The target is UPF0102 protein B551_0207795 from Burkholderiales.

Target sequence: MRTFKSTAHDPARRSAAGSGAGSETEAKDTSKARGERAEARALAYLQGQGLALVVRNYRCKGGELDLVMRAPDGTLVFVEVRSRSSDAFGGALASITVTKRQRILQAANHYLATLDHAPRCRLDVVAIGPRRLEWLRDAFGAGESE

Starting antibody Fv, numbered sequentially along each chain: VH: QVQLQQSDAELVKPGASVKISCKASGYDSISYNLHWAKQKPEQGLEWIGYIIILFGFAKYNEKFKGKATLTADKSSSTAYMQLNSLTSEDSAVYFCKRDDGDHWGQGTTLTVSS VL: DIQMTQSPASLSVSVGETVTITCRASENVYGGVAWYQQKQGKSPQLLVYAGSKAADGVPSRFSGSGSGTQYSLKINSLQSEDFGSYYCQHYLGLPLTFGGGTRLEIK

In silico complex, binder last:
Amino acid sequence: MRTFKSTAHDPARRSAAGSGAGSETEAKDTSKARGERAEARALAYLQGQGLALVVRNYRCKGGELDLVMRAPDGTLVFVEVRSRSSDAFGGALASITVTKRQRILQAANHYLATLDHAPRCRLDVVAIGPRRLEWLRDAFGAGESE
Amino acid sequence: QVQLQQSDAELVKPGASVKISCKASGYDSISYNLHWAKQKPEQGLEWIGYIIILFGFAKYNEKFKGKATLTADKSSSTAYMQLNSLTSEDSAVYFCKRDDGDHWGQGTTLTVSS
Amino acid sequence: DIQMTQSPASLSVSVGETVTITCRASENVYGGVAWYQQKQGKSPQLLVYAGSKAADGVPSRFSGSGSGTQYSLKINSLQSEDFGSYYCQHYLGLPLTFGGGTRLEIK
């Protein structure tokens, strides 16, 4: 399970992708609209890297997950997407608070309880700035071997 | 030199609880799930459940819900299984193993005796 | 729950013989079958996974085969160190279950 199908050749999808959210008004991008564009970019990038979408915007009491993806080897990848105002890298992992990490883990555990098998899992971060994207694999487990 | 080192054999009385440990070394312990199994001399192997160490998430064979509790300490790369309300039926050898099946702990013998 | 029915329960054979142990799953397990060897007083050791793939370091005289609900472990030209117990296990769905075991004894 994971790849949604075959509506990928749907002509209506092509034209919908061109809808500009860019209002002609003097309004700036809302943080919600910016987050939605960042999540869409992260999803497209990860799909291009061979990951398949399982679910997006998964929510439970006390937790939420931006993207749940599946790697080709079957590993379940929980992805936190961060939108940044600049391309300065470093600290993308540090910008995720203890409280946010707990919310991510709560939702991941809630999702895992629904499964009929025992997948390997990891937590990734995708940080998106104006001109570049950084994909941090195994982001929450990176310091544990120390 | 992957190793899963289990705690020593236990001799306990009925009604007690016991906590068996499984310390992982020689590999990145959060990259693999650990499974637990029970073996009685004449009854073969039974799967108890598994734990995802990174998340502290455990799932159980229905037969062992309420009997077994799986936990892990990521900082020490150690998983634990607690067995509650022990009876003579719990006397067995208990194994932890990596989810790829290539590596098993040495086993921990539990004897429940009045 | 998927039951793994393993046969025979025991065999008495001589060094040099060829042995076949079988497992029937109560429903399709999609090749997700492992075979383990366990010597007296020791932990199980993986011989075969994915129905037919040999684990690292396993002698070529061990081979697995099968699909669907029927799986076999074959030991060609049995050696003295091959005596012990053998177990199959399905592992692609929960709960994981083991076959009842086959005790292989020297004749």

All structures and binding effects described here are model predictions, and none has been measured.

## Mutant 1: heavy F55V

Heavy F55, in CDR-H2, rests against target F78, L105, A108, L112, C121 and L123, and its backbone hydrogen-bonds to target N109. With valine here, the modelled interface deteriorates sharply. No reliable pose emerges, so the cause is uncertain, but this parent sequence may depend on the ring to cover the hydrophobic patch.

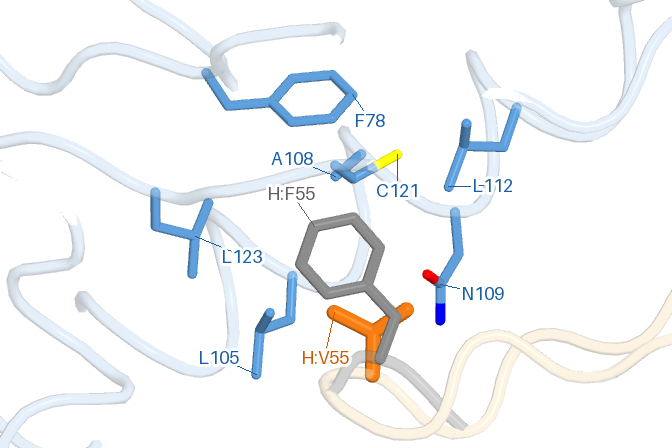
Heavy F55V overlaid on the parent pose, with the old side chain gray, the new one orange and target residues, including L105 and L112, blue. Here and below, any dashes link polar atoms that lie close in one sampled model; some don't hold up in repeat predictions, and the text doesn't count them.

## Mutant 2: heavy D99A

In CDR-H3, heavy D99 lies against target R120 and forms a salt bridge with it. Alanine is predicted to weaken binding greatly. The mutant cannot be placed with confidence, plausibly because the arginine loses a charged partner that matters in this arrangement.

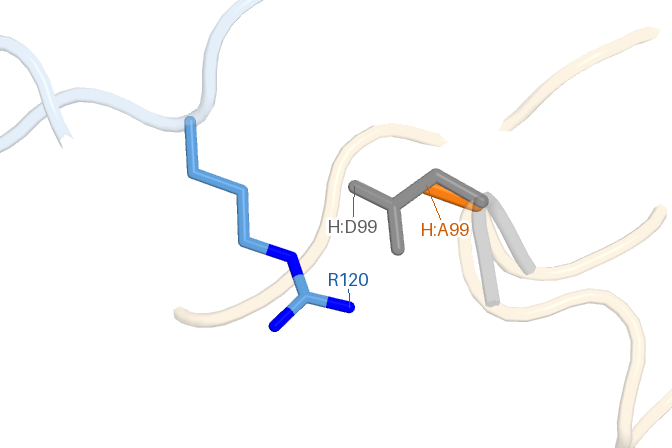
Heavy D99A overlaid on the parent pose beside target R120.

## Mutant 3: heavy F55T

Threonine, small and polar, replaces the heavy F55 ring on the target's hydrophobic patch. The mutation is predicted to be tolerated, without gain, so the parent sequence stays.

T55 keeps the contact with target L105 and the backbone hydrogen bond to N109, and adds another hydrogen bond to N109. Heavy I52 and L54 now reach target C121, and L54 also meets target R122. These additions may offset the lost packing.

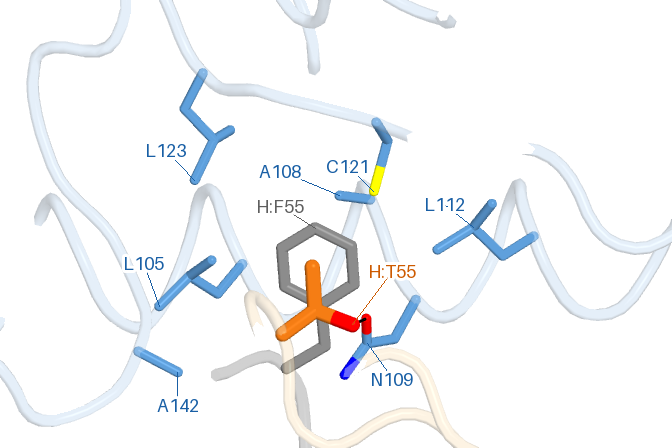
Heavy F55T among target residues including L105, N109 and C121.

## Mutant 4: light L94R

Light L94, in CDR-L3, touches target D116 and H117 and shares a backbone-to-backbone hydrogen bond with D116. Arginine is predicted to be severely damaging and leaves no dependable pose. Despite the nearby aspartate, a long, charged side chain may fit this spot poorly.

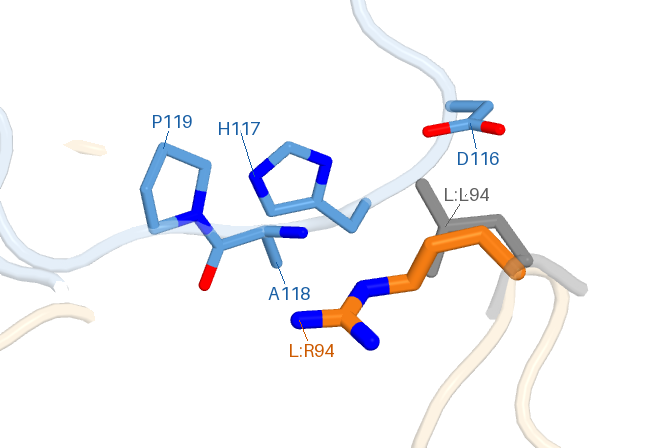
Light L94R overlaid on the parent pose near target D116, H117, A118 and P119.

## Mutant 5: light L94F

The same leucine beside target D116 and H117 now becomes phenylalanine. Predicted binding is about the same, and leucine is retained. The ring touches both residues and reaches target A118, while heavy L54 picks up target R122, but the backbone bond to D116 disappears. Wider packing may simply balance that loss.

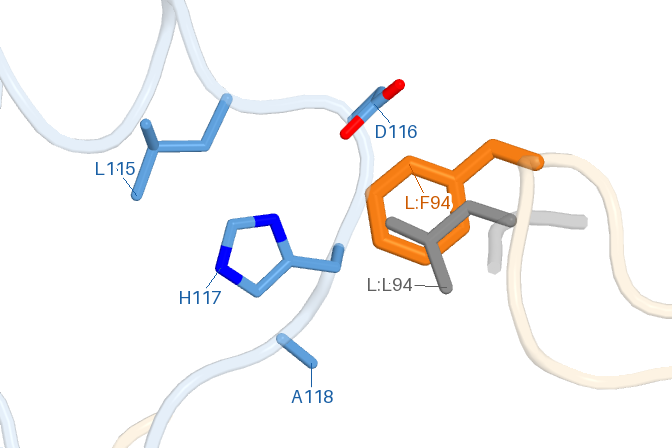
Light L94F with target L115, D116, H117 and A118.

## Mutant 6: heavy F57L

Heavy F57 of CDR-H2 lies along a target helix, contacting N109, L112 and A113. The modelled interface deteriorates badly when leucine takes its place. There is no trustworthy pose to inspect, but hydrophobicity alone appears insufficient, and the flat ring may suit the helix surface better.

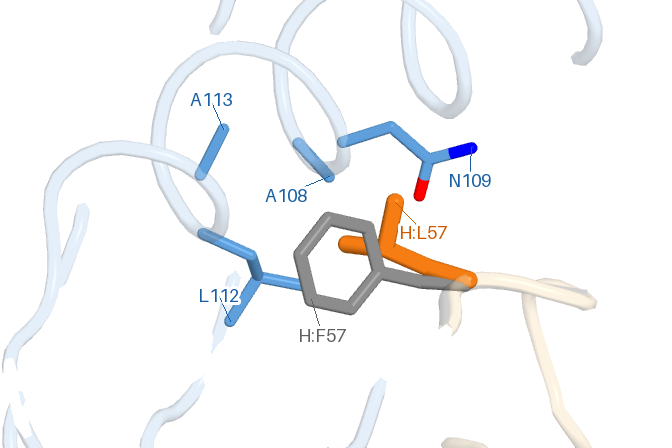
Heavy F57L overlaid on the parent pose against target A108, N109, L112 and A113.

## Mutant 7: heavy F55I

Isoleucine puts a branched hydrocarbon where heavy F55 covers target L105, L112 and their neighbors. This is predicted to weaken binding greatly, and no convincing complex results. Branching alone is an unlikely explanation, since threonine is also branched and is tolerated. Its extra hydrogen bond may supply compensation that isoleucine cannot.

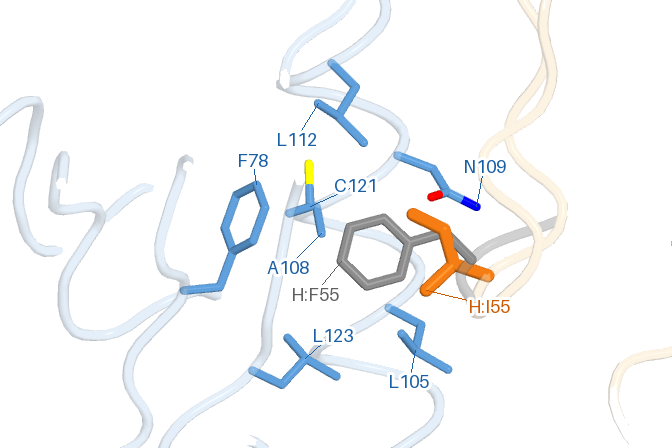
Heavy F55I overlaid on the parent pose near target F78, L105, L112 and L123.

## Mutant 8: heavy Y50W

Heavy Y50, in CDR-H2, leans on target A118. Enlarging it to tryptophan is predicted to be highly damaging. The binder's placement becomes uncertain, perhaps because the larger ring crowds the target loop.

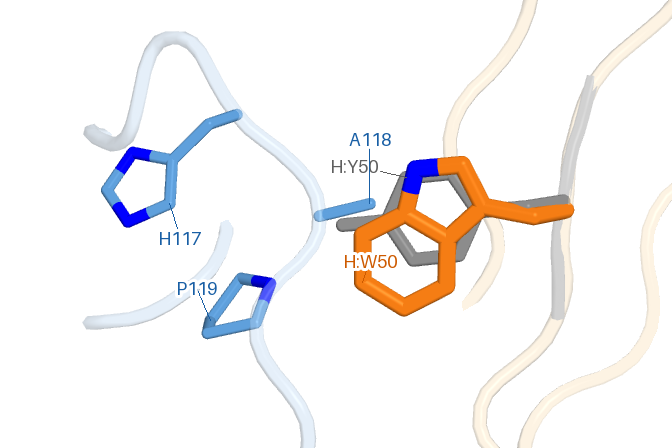
Heavy Y50W overlaid on the parent pose beside target H117, A118 and P119.

## Mutant 9: heavy N33A

In CDR-H1, heavy N33 hydrogen-bonds to the backbone of target P119. With alanine here, the modelled interface improves, and this mutant becomes the parent sequence.

A33 only grazes target A118 and P119, but the binder shifts. Heavy S31 gains a backbone-to-backbone hydrogen bond with target C121, heavy Y32 hydrogen-bonds to target R120, and heavy I52 meets target P119. The smaller residue probably lets the loop settle against the target strand. The salt bridge from heavy D99 to target R120 is lost, so that pairing is not needed in every pose.

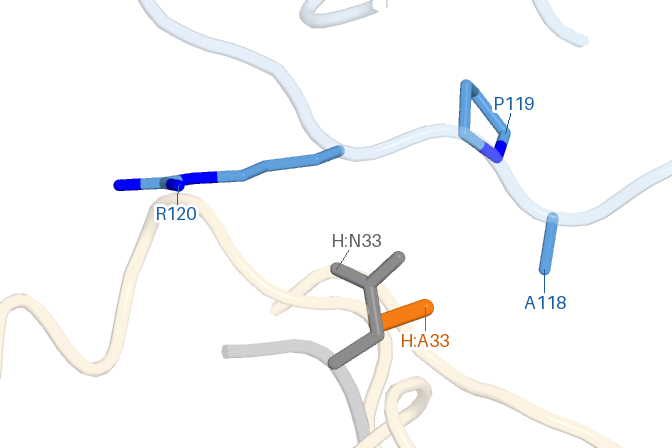
Heavy N33A with target A118, P119 and R120.

## Mutant 10: heavy F55H

In the new parent sequence, heavy F55 still covers the patch around target L105 and L112. Histidine is predicted to weaken binding severely and yields no reliable pose. Its polar ring may be costly to bury here without a well-placed hydrogen-bond partner.

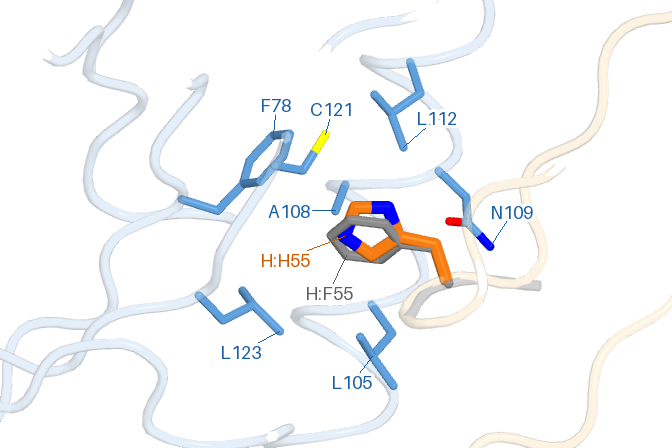
Heavy F55H overlaid on the parent pose near target L105, N109, L112 and C121.

## Mutant 11: heavy F57Y

Tyrosine adds a hydroxyl to heavy F57, which sits against target N109, L112 and A113. The modelled interface deteriorates greatly, and its geometry is uncertain. The hydroxyl may lack room or a partner. Taken with the leucine result, this suggests a preference for a plain phenyl ring.

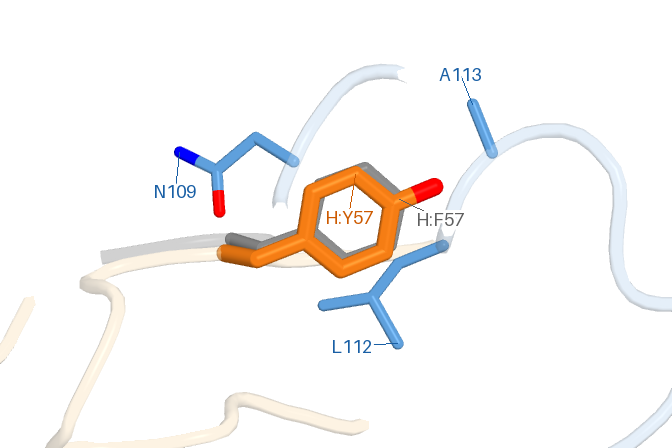
Heavy F57Y with target N109, L112 and A113.

## Mutant 12: heavy F55V with A33

Valine again replaces heavy F55 on the patch around target L105, L112 and C121, now alongside heavy N33A. The mutation is predicted to be highly advantageous and joins the parent sequence.

V55 keeps contact with target L105 and C121 and the backbone bond to N109. As the binder moves again, heavy L54 forms a backbone-to-backbone hydrogen bond with target A142, heavy S31 hydrogen-bonds to target R120, and heavy A33 settles on target A118. Heavy I30 leaves target G141.

Only heavy position 33 distinguishes this sequence from mutant 1, so the effect of valine depends on that residue. A plausible reading is that, once alanine has repositioned the binder, a smaller side chain at 55 lets the neighboring backbone approach the target.

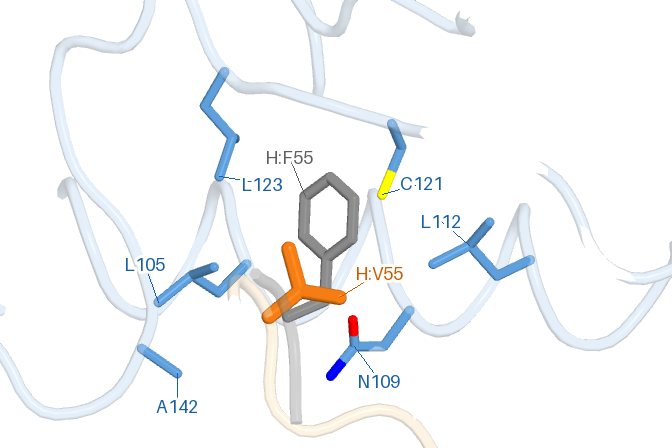
Heavy F55V, with the previous binder overlaid on the new pose, near target L105, N109, C121 and A142.

## Mutant 13: light Y49K

Light Y49, a framework residue, touches target F4 in the current pose. Lysine is predicted to be tolerated but offers no advantage, and tyrosine stays. The pose shifts, and K49 makes no lasting contact with the target, suggesting that this aromatic contact contributes little.

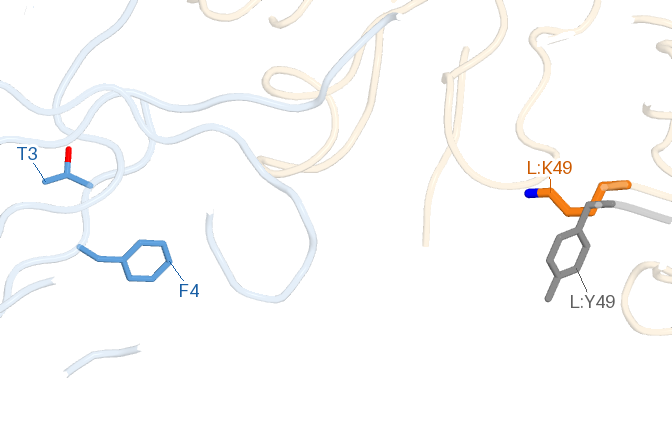
Light Y49K with target T3 and F4.

## Mutant 14: light G93R

Light G93, in CDR-L3, only brushes target D116. Arginine is predicted to strengthen binding and is kept. R93 lies against D116, while heavy A33 loses its packing with target A118. Added contact surface and complementary charge probably help, although no salt bridge is modelled.

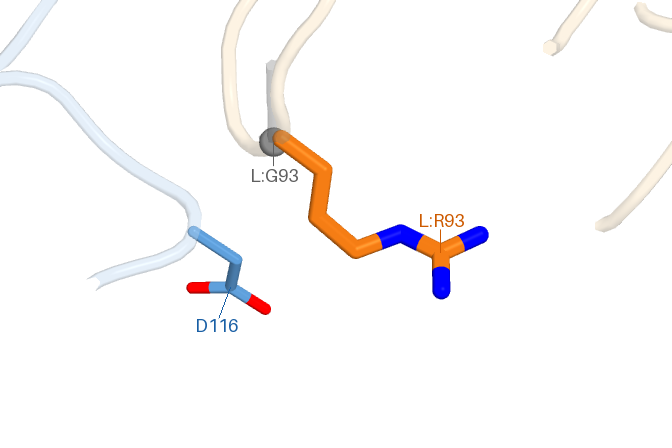
Light G93R beside target D116.

## The resulting design

The best design combines heavy N33A, heavy F55V and light G93R, and its confidently modelled interface is greatly improved over the start.

Final sequence: VH: QVQLQQSDAELVKPGASVKISCKASGYDSISYALHWAKQKPEQGLEWIGYIIILVGFAKYNEKFKGKATLTADKSSSTAYMQLNSLTSEDSAVYFCKRDDGDHWGQGTTLTVSS VL: DIQMTQSPASLSVSVGETVTITCRASENVYGGVAWYQQKQGKSPQLLVYAGSKAADGVPSRFSGSGSGTQYSLKINSLQSEDFGSYYCQHYLRLPLTFGGGTRLEIK

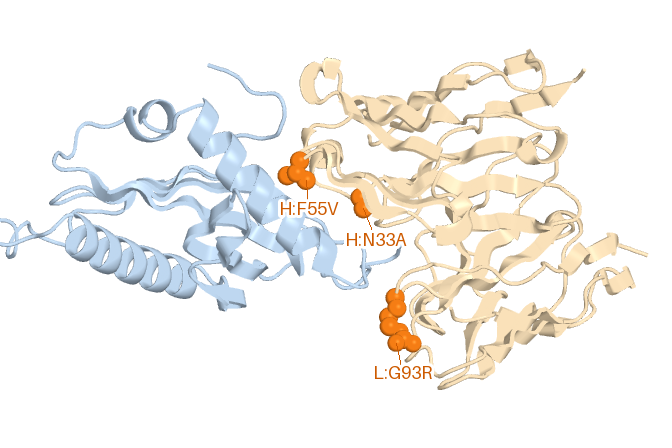
The final complex, with the target pale blue, the binder pale orange and the mutated side chains as orange spheres.

The predictions favor a binder whose heavy loops meet the target backbone directly, heavy S31 with target C121 and heavy L54 with target A142. Target R120 takes polar partners, namely a salt bridge from heavy D28 and hydrogen bonds from heavy S31 and Y32. Heavy K59 bonds to the backbone of target A113 and L115, and heavy K74 pairs with target E144. None of these binder positions is tested by mutation.

Among the tested heavy positions, the predictions favor alanine at 33 together with valine at 55, phenylalanine at 57 against the helix, and tyrosine at 50. Near target D116, they favor arginine at light 93 and a hydrophobic leucine or phenylalanine at light 94.

They argue against arginine at light 94, tryptophan at heavy 50, leucine or tyrosine at heavy 57, and histidine at heavy 55. While heavy N33 remains, they also disfavor heavy D99A and either valine or isoleucine at heavy 55, so heavy positions 33 and 55 are best chosen together.